# Designing a minibinder against PHYC_00825

An arginine on a helix of the target, the UPF0235 protein PHYC_00825 from Phycisphaerae, offers a binder both a positive charge and a long hydrocarbon stem.

Target sequence: MRVKIEEEAKSRGSPPACRLSVKVVPGSRKSQIVGVLGDRLKIKVAAPPEDGRANRAMCELLAGALGISSRGVSVIAGLTHPEKTVRVEGLTGPQVRTRLGV

Starting 70-residue minibinder: SKEREKIIKAVKKVTLKQLKIYRERKKRGLSIGYGFAPILEIVKKKFKKEDQDLVNETFFEVVEKEFGNQ

In silico complex, binder last:
Amino acid sequence: MRVKIEEEAKSRGSPPACRLSVKVVPGSRKSQIVGVLGDRLKIKVAAPPEDGRANRAMCELLAGALGISSRGVSVIAGLTHPEKTVRVEGLTGPQVRTRLGV
Amino acid sequence: SKEREKIIKAVKKVTLKQLKIYRERKKRGLSIGYGFAPILEIVKKKFKKEDQDLVNETFFEVVEKEFGNQ
Repeated sequence: MRVKIEEEAKSRGSPPACRLSVKVVPGSRKSQIVGVLGDRLKIKVAAPPEDGRANRAMCELLAGALGISSRGVSVIAGLTHPEKTVRVEGLTGPQVRTRLGV
Repeated sequence: SKEREKIIKAVKKVTLKQLKIYRERKKRGLSIGYGFAPILEIVKKKFKKEDQDLVNETFFEVVEKEFGNQ
């Protein structure tokens, strides 16, 4: 099973965007992408959950791994759940898959 | 520009070297971390802070060329 990446329907003139399925896993002193679990990218995040810190840290980690600005990476579902949907702006689904090696 | 082209050439060379090492370690079953982020970190350390956008762009151009039709 491959990591679930869904491209958004395009508006004319808008940059590409897609939605990436992730799972946040506890128990890390260092934020890092650690693998795949089912159709979700498995990510460890060191930041605490309060005030959206874990979500921001995860988005920064993903932006770095994708080579884009963190402004283009946001959590759109599962804000308080370990299973999250992350929106990625500026890359196609195939580009996200290739850059992450998934 | 001529300076920009030199940086692109150097980034491509370092990236291809690191991707070759990555492939060899993967083939042997050695630990390589997950995905290309650890490799990008190694490559970025070899270039100046002001060149980092160009390093990112060039790195992923190489990665996409090498792995993009999967």

All structures here are computed, and outcomes come from scoring their interfaces rather than from measurement. Residues belong to the binder unless assigned to the target.

## Trial 1: Y34V/A37L/F60W/E64T

Loop residue Tyr34 covers target Ile33 through Val36 and Val102, and Ala37 meets target Ala65. On helix 3, Phe60 rests against target Leu66, Gly67 and Arg99, while Glu64 hydrogen-bonds to target Gln95 and salt-bridges target Arg99. What happens when all four change?

Result: Predicted affinity is far lower, and the start remains the working design. No reliable pose emerges to show which substitution matters.

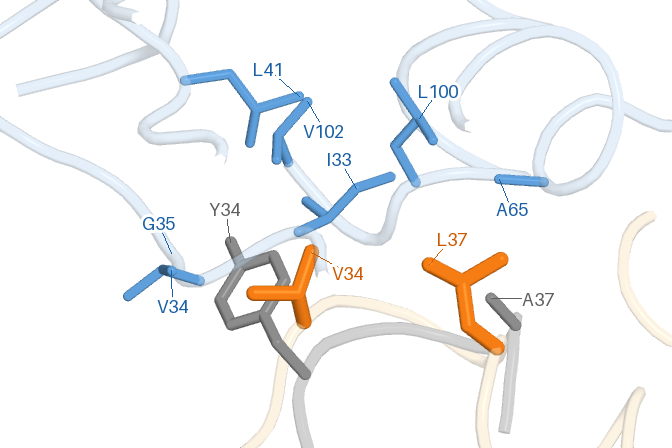
Y34V/A37L near target Ile33, Ala65 and Val102, with old side chains gray, new ones orange and target residues blue. Throughout, dashed lines are the polar contacts of just the one model drawn; some don't hold up in repeat predictions, and the text doesn't count them.

## Trial 2: F36R/F60W/V63T

Phe36 touches target Gly101, Phe60 lies against target Arg99, and Val63 grazes target Thr98. How do a cation, a larger ring and a hydroxyl fare?

Result: The variant is far inferior by the score and cannot be placed confidently. Repulsion between Arg36 and target Arg99 may contribute.

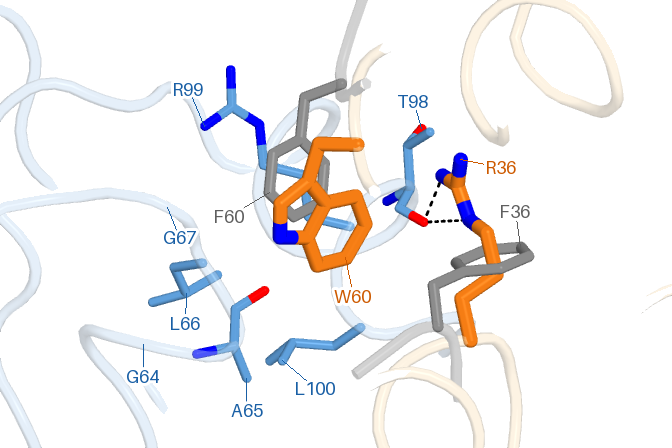
F60W/F36R with target Leu66, Gly67 and Arg99.

## Trial 3: Y34H/F36Y/L40F

Tyr34 lies along the target strand, Phe36 meets target Gly101, and Leu40 on helix 2 brushes target Gly64. Do new rings suit these places?

Result: The predicted effect is strongly negative. With the pose uncertain, contacts cannot explain it.

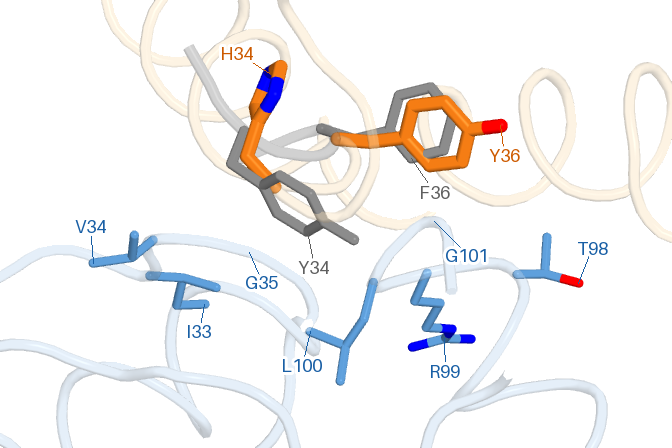
Y34H/F36Y with target Ile33, Gly35 and Gly101.

## Trial 4: K12E/Y34L/E64D

Lys12 on helix 1 has no lasting target contact, Tyr34 spans the target strand, and Glu64 engages target Gln95 and Arg99. What follows from reversing the first's charge and shrinking the others?

Result: Predicted affinity is higher, and this becomes the working design. Leu34 touches target Gly35 and Val102, while Asp64 preserves the polar contacts. Binder Gly35 gains a backbone hydrogen bond to target Leu100, Phe36 shifts from target Gly101 to target Arg99, and Phe60 replaces Ala37 against target Ala65. The smaller leucine may let the loop settle closer, though its contribution is not isolated.

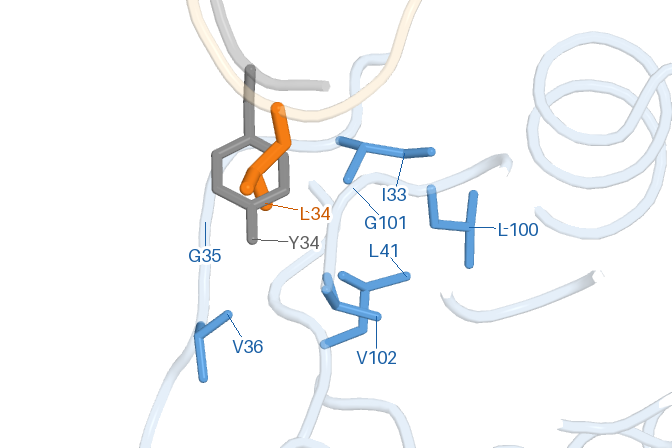
Y34L with target Gly35, Leu100 and Val102.

## Trial 5: K2L/Q18L/N56I/E57Q

Asn56 on helix 3 skims target Gly67, while Lys2, Gln18 and Glu57 lack stable target partners. What does reducing their polarity do?

Result: It is predicted to boost binding, and all four substitutions carry forward. Ile56 now sits against target Gly67. Glycine leaves its backbone accessible, so a nonpolar cover plausibly helps.

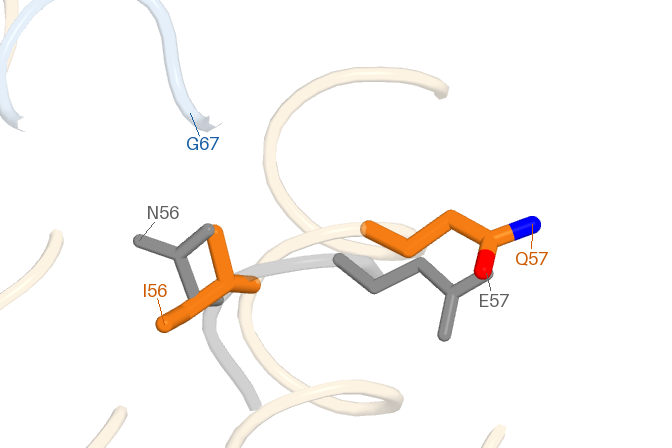
N56I/E57Q with target Gly67.

## Trial 6: L40M/F60Y/F67N

Phe60 nestles among target Ala65, Leu66, Gly67 and Arg99. Leu40 and Phe67 lightly touch target Gly64 and Thr98, respectively. How does a hydroxyl on the central ring combine with these edge substitutions?

Result: Predicted affinity is much lower, with no dependable pose. Burying the hydroxyl without a partner could be costly.

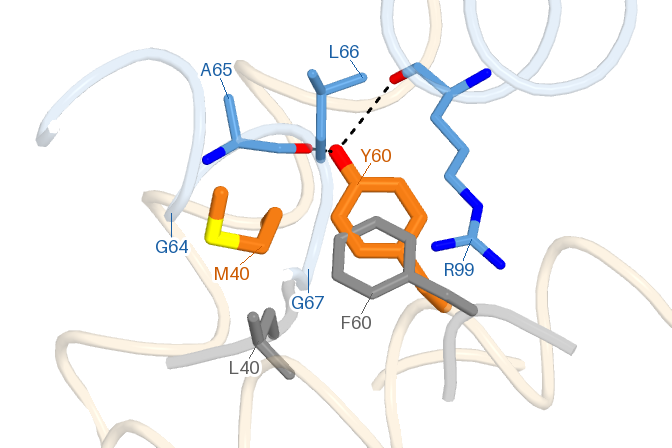
F60Y/L40M with target Gly64, Leu66 and Arg99.

## Trial 7: L34V/I56M/F60W/F67L

Leu34 meets target Gly35 and Val102, Ile56 and Phe60 share target Gly67, and Phe67 grazes target Thr98. Are other hydrophobic shapes equivalent?

Result: This set is far inferior by the score. Val34 touches target Ile33 instead, Met56 loses steady contact, Trp60 keeps phenylalanine's partners, and Leu67 stays marginal. Poorer packing at 34 and 56 may be responsible.

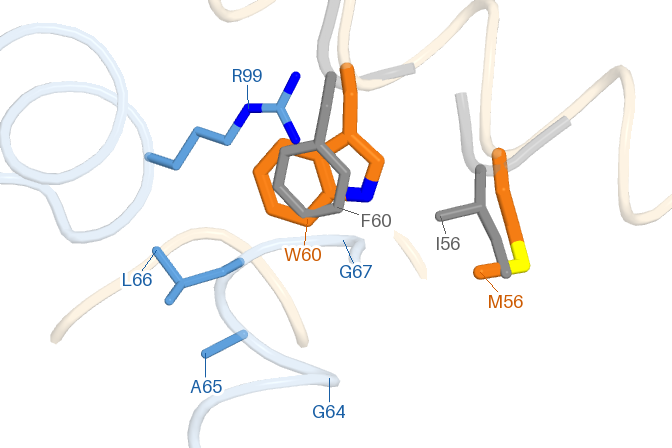
F60W/I56M with target Leu66, Gly67 and Arg99.

## Trial 8: L34Y/L40M/F67W

Leu34 contacts target Gly35 and Val102, while Leu40 and Phe67 just reach target Gly64 and Thr98. What if tyrosine returns, alongside methionine and tryptophan?

Result: The predicted effect is large and negative. Tyr34 adds target Ile33 and Leu41, and the edge contacts stay faint, but the backbone bond to target Leu100 disappears. The ring may displace the loop, costing more than its extra packing earns.

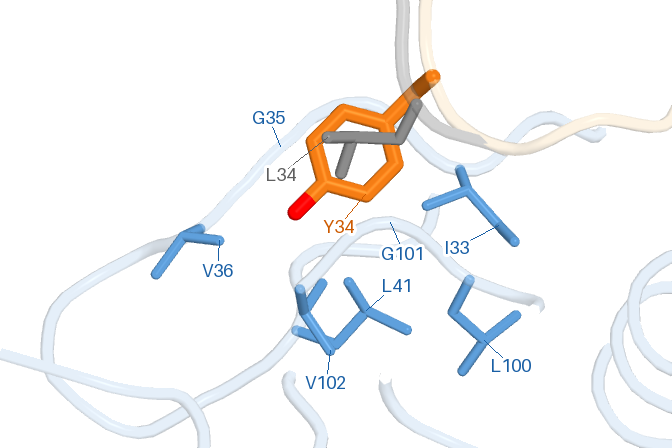
L34Y with target Ile33, Leu41 and Leu100.

## Trial 9: F36Q/F60L/D64S/F67Q

Phe36, Phe60 and Asp64 surround target Arg99, and Phe67 brushes target Thr98. What comes of replacing the rings and the acid?

Result: This is predicted to diminish binding sharply, and no trustworthy pose remains. Target Arg99 presumably loses both aromatic cover and its countercharge.

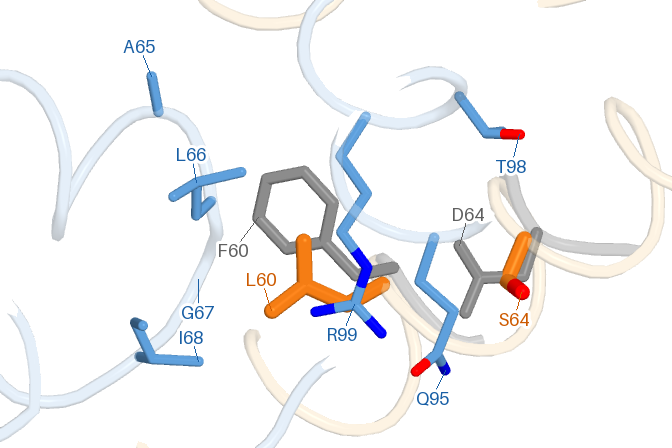
F60L/D64S laid onto the earlier design's pose, with target Leu66, Gln95 and Arg99.

## Trial 10: L34Y/G35H/F60D

Leu34 touches target Val102, binder Gly35 bonds to target Leu100, and Phe60 lies between target Leu66 and Arg99. How do a bulkier loop and another acid fare?

Result: They are greatly inferior by the score, with an unresolved pose. Histidine may restrict the loop's backbone, and aspartate probably cannot replace the ring's packing.

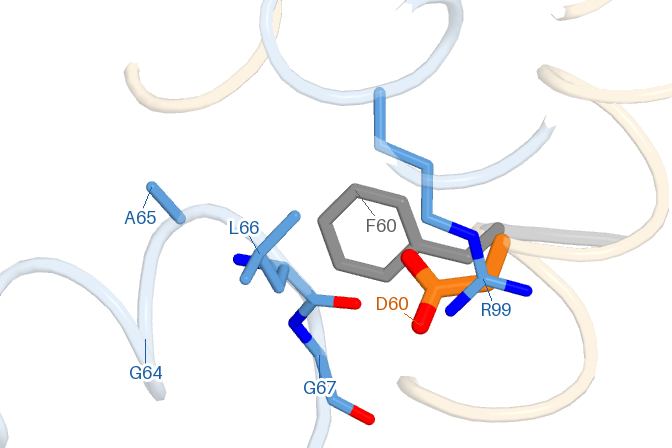
F60D laid onto the earlier design's pose, with target Leu66, Gly67 and Arg99.

## Trial 11: I32V/P38V/D64E

Ile32 and Pro38 make no persistent target contact, while Asp64 pairs with target Gln95 and Arg99. Do two valines and a longer acid matter?

Result: Predicted affinity is lower. Glu64 keeps the same partners and neither valine gains any, so contacts leave this unexplained.

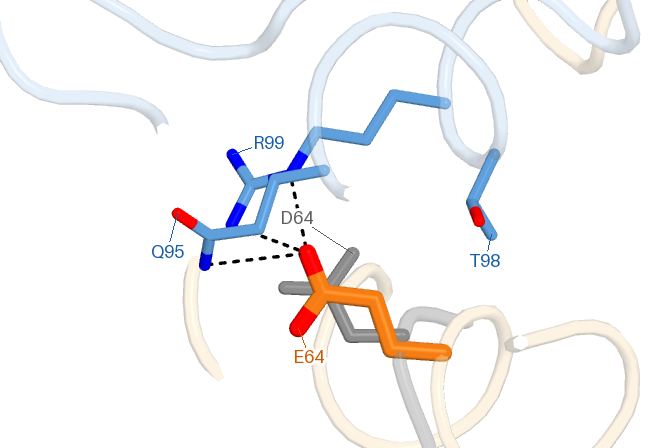
D64E with target Gln95 and Arg99.

## Trial 12: F36M/E61W/D64N

Phe36 leans on target Arg99, Asp64 offsets that arginine's charge, and Glu61 has no steady partner. What if the ring becomes methionine and both acids turn neutral?

Result: The predicted effect is negative. Met36's backbone and Asn64 hydrogen-bond to target Arg99, Phe67 settles on target Thr98, and Asn69 reaches target Pro94. However, the salt bridge, the bonds to target Gln95 and Leu100, and Leu34's contact with target Gly35 vanish, probably outweighing those gains.

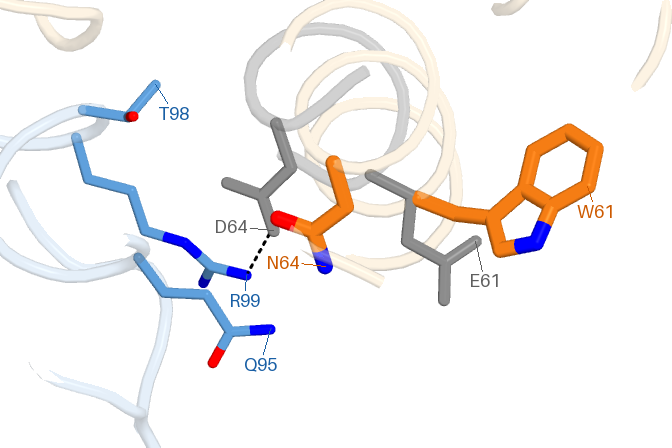
D64N/E61W with target Gln95, Thr98 and Arg99.

## Trial 13: V14E/G33P/I39L

Val14 on helix 1, Gly33 in the loop and Ile39 on helix 2 all lack lasting target contacts. Does changing them register?

Result: The variant is superior by the score and becomes the working design. None of the new residues engages the target steadily. Proline might stiffen the binding loop, but that is conjecture.

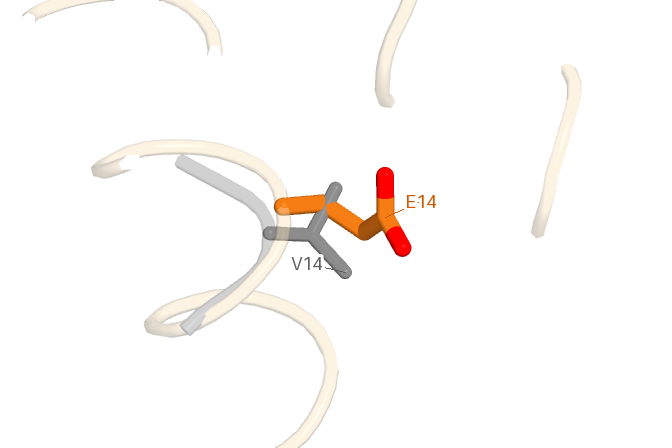
V14E, with no target residue close enough to draw.

## Trial 14: R23K/D51N/L54I

Arg23 on helix 1 and Asp51 and Leu54 on helix 3 also have no regular target partners. What do conservative replacements bring?

Result: Predicted affinity is essentially unchanged, and the working design stays. The new side chains likewise remain outside the interface.

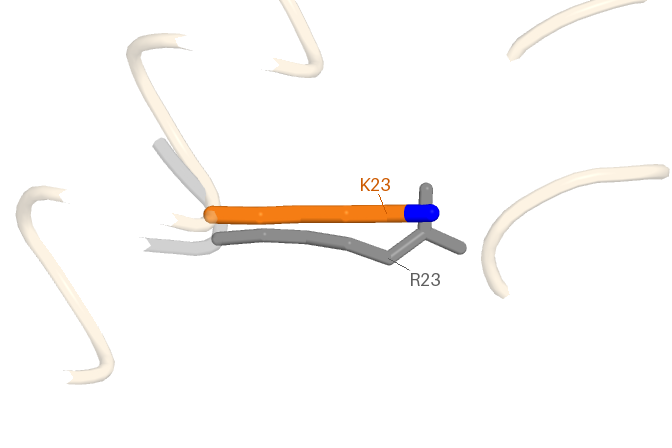
R23K, with no target residue within drawing range.

## Trial 15: L34Y/I56Y/V63G

Leu34 rests on target Gly35, Ile56 covers target Gly67, and Val63 skims target Thr98. How do two tyrosines and a glycine compare?

Result: They are predicted to diminish binding greatly, leaving the pose uncertain. The rings may crowd the interface, and glycine may weaken helix 3.

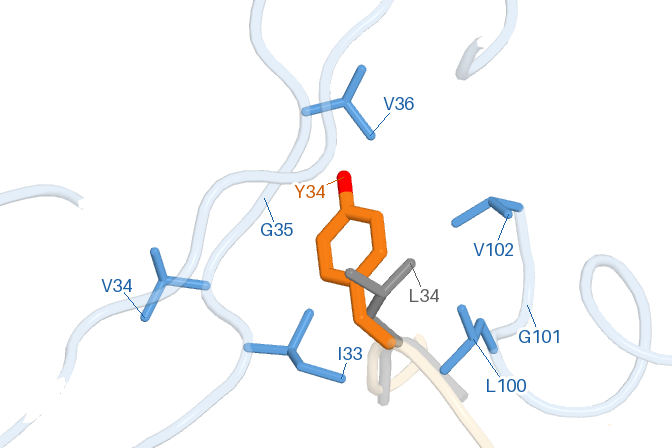
L34Y with target Gly35, Leu100 and Val102.

## Trial 16: F36V/L40Y/F67M/G68A

Phe36 lies against target Arg99, Leu40 brushes target Gly64, and Phe67 and Gly68 graze target Thr98. What does redistributing their bulk do?

Result: The variant is inferior by the score. Val36 still touches target Arg99 and adds a backbone bond to it, Met67 meets target Thr98, and Ala37 regains target Ala65, while Tyr40 and Ala68 lose touch. Valine may cover the arginine less well than a ring.

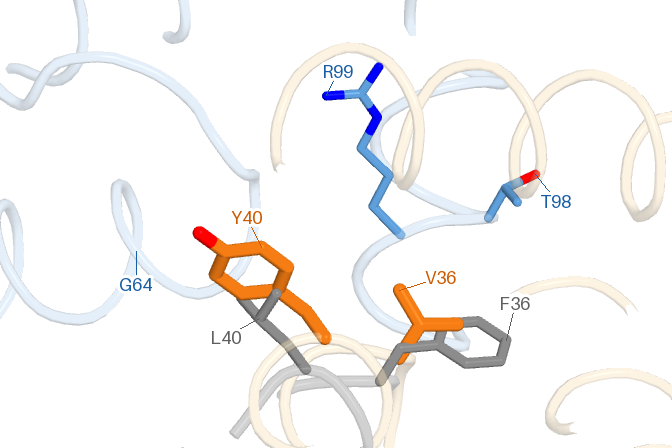
F36V/L40Y with target Gly64 and Arg99.

## What the target wants

The best design comes from trial 13 and is far superior to the start by the score, with a confidently predicted interface. It combines K12E/Y34L/E64D, K2L/Q18L/N56I/E57Q and V14E/G33P/I39L.

Final sequence: SLEREKIIKAVEKETLKLLKIYRERKKRGLSIPLGFAPLLEIVKKKFKKEDQDLVIQTFFEVVDKEFGNQ

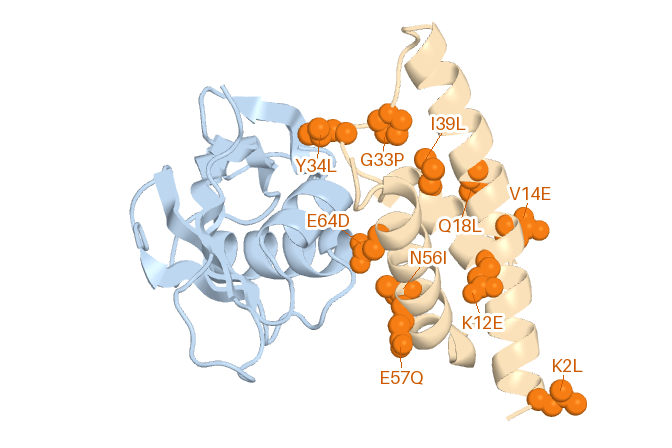
The final complex, target pale blue and binder pale orange, with side chains that differ from the start as orange spheres.

Because substitutions come in groups, each position's preference is an inference. The predictions favor enclosing target Arg99 with phenylalanines at 36 and 60 and a short acid at 64, which also reaches target Gln95. They favor aliphatic side chains over the target's glycines: Leu34 on target Gly35, and Ile56 on target Gly67. They also favor glycine at binder position 35, its backbone bonded to target Leu100.

They disfavor combinations that put a ring at 34, replace either central phenylalanine or neutralize Asp64, even when extra contacts appear elsewhere.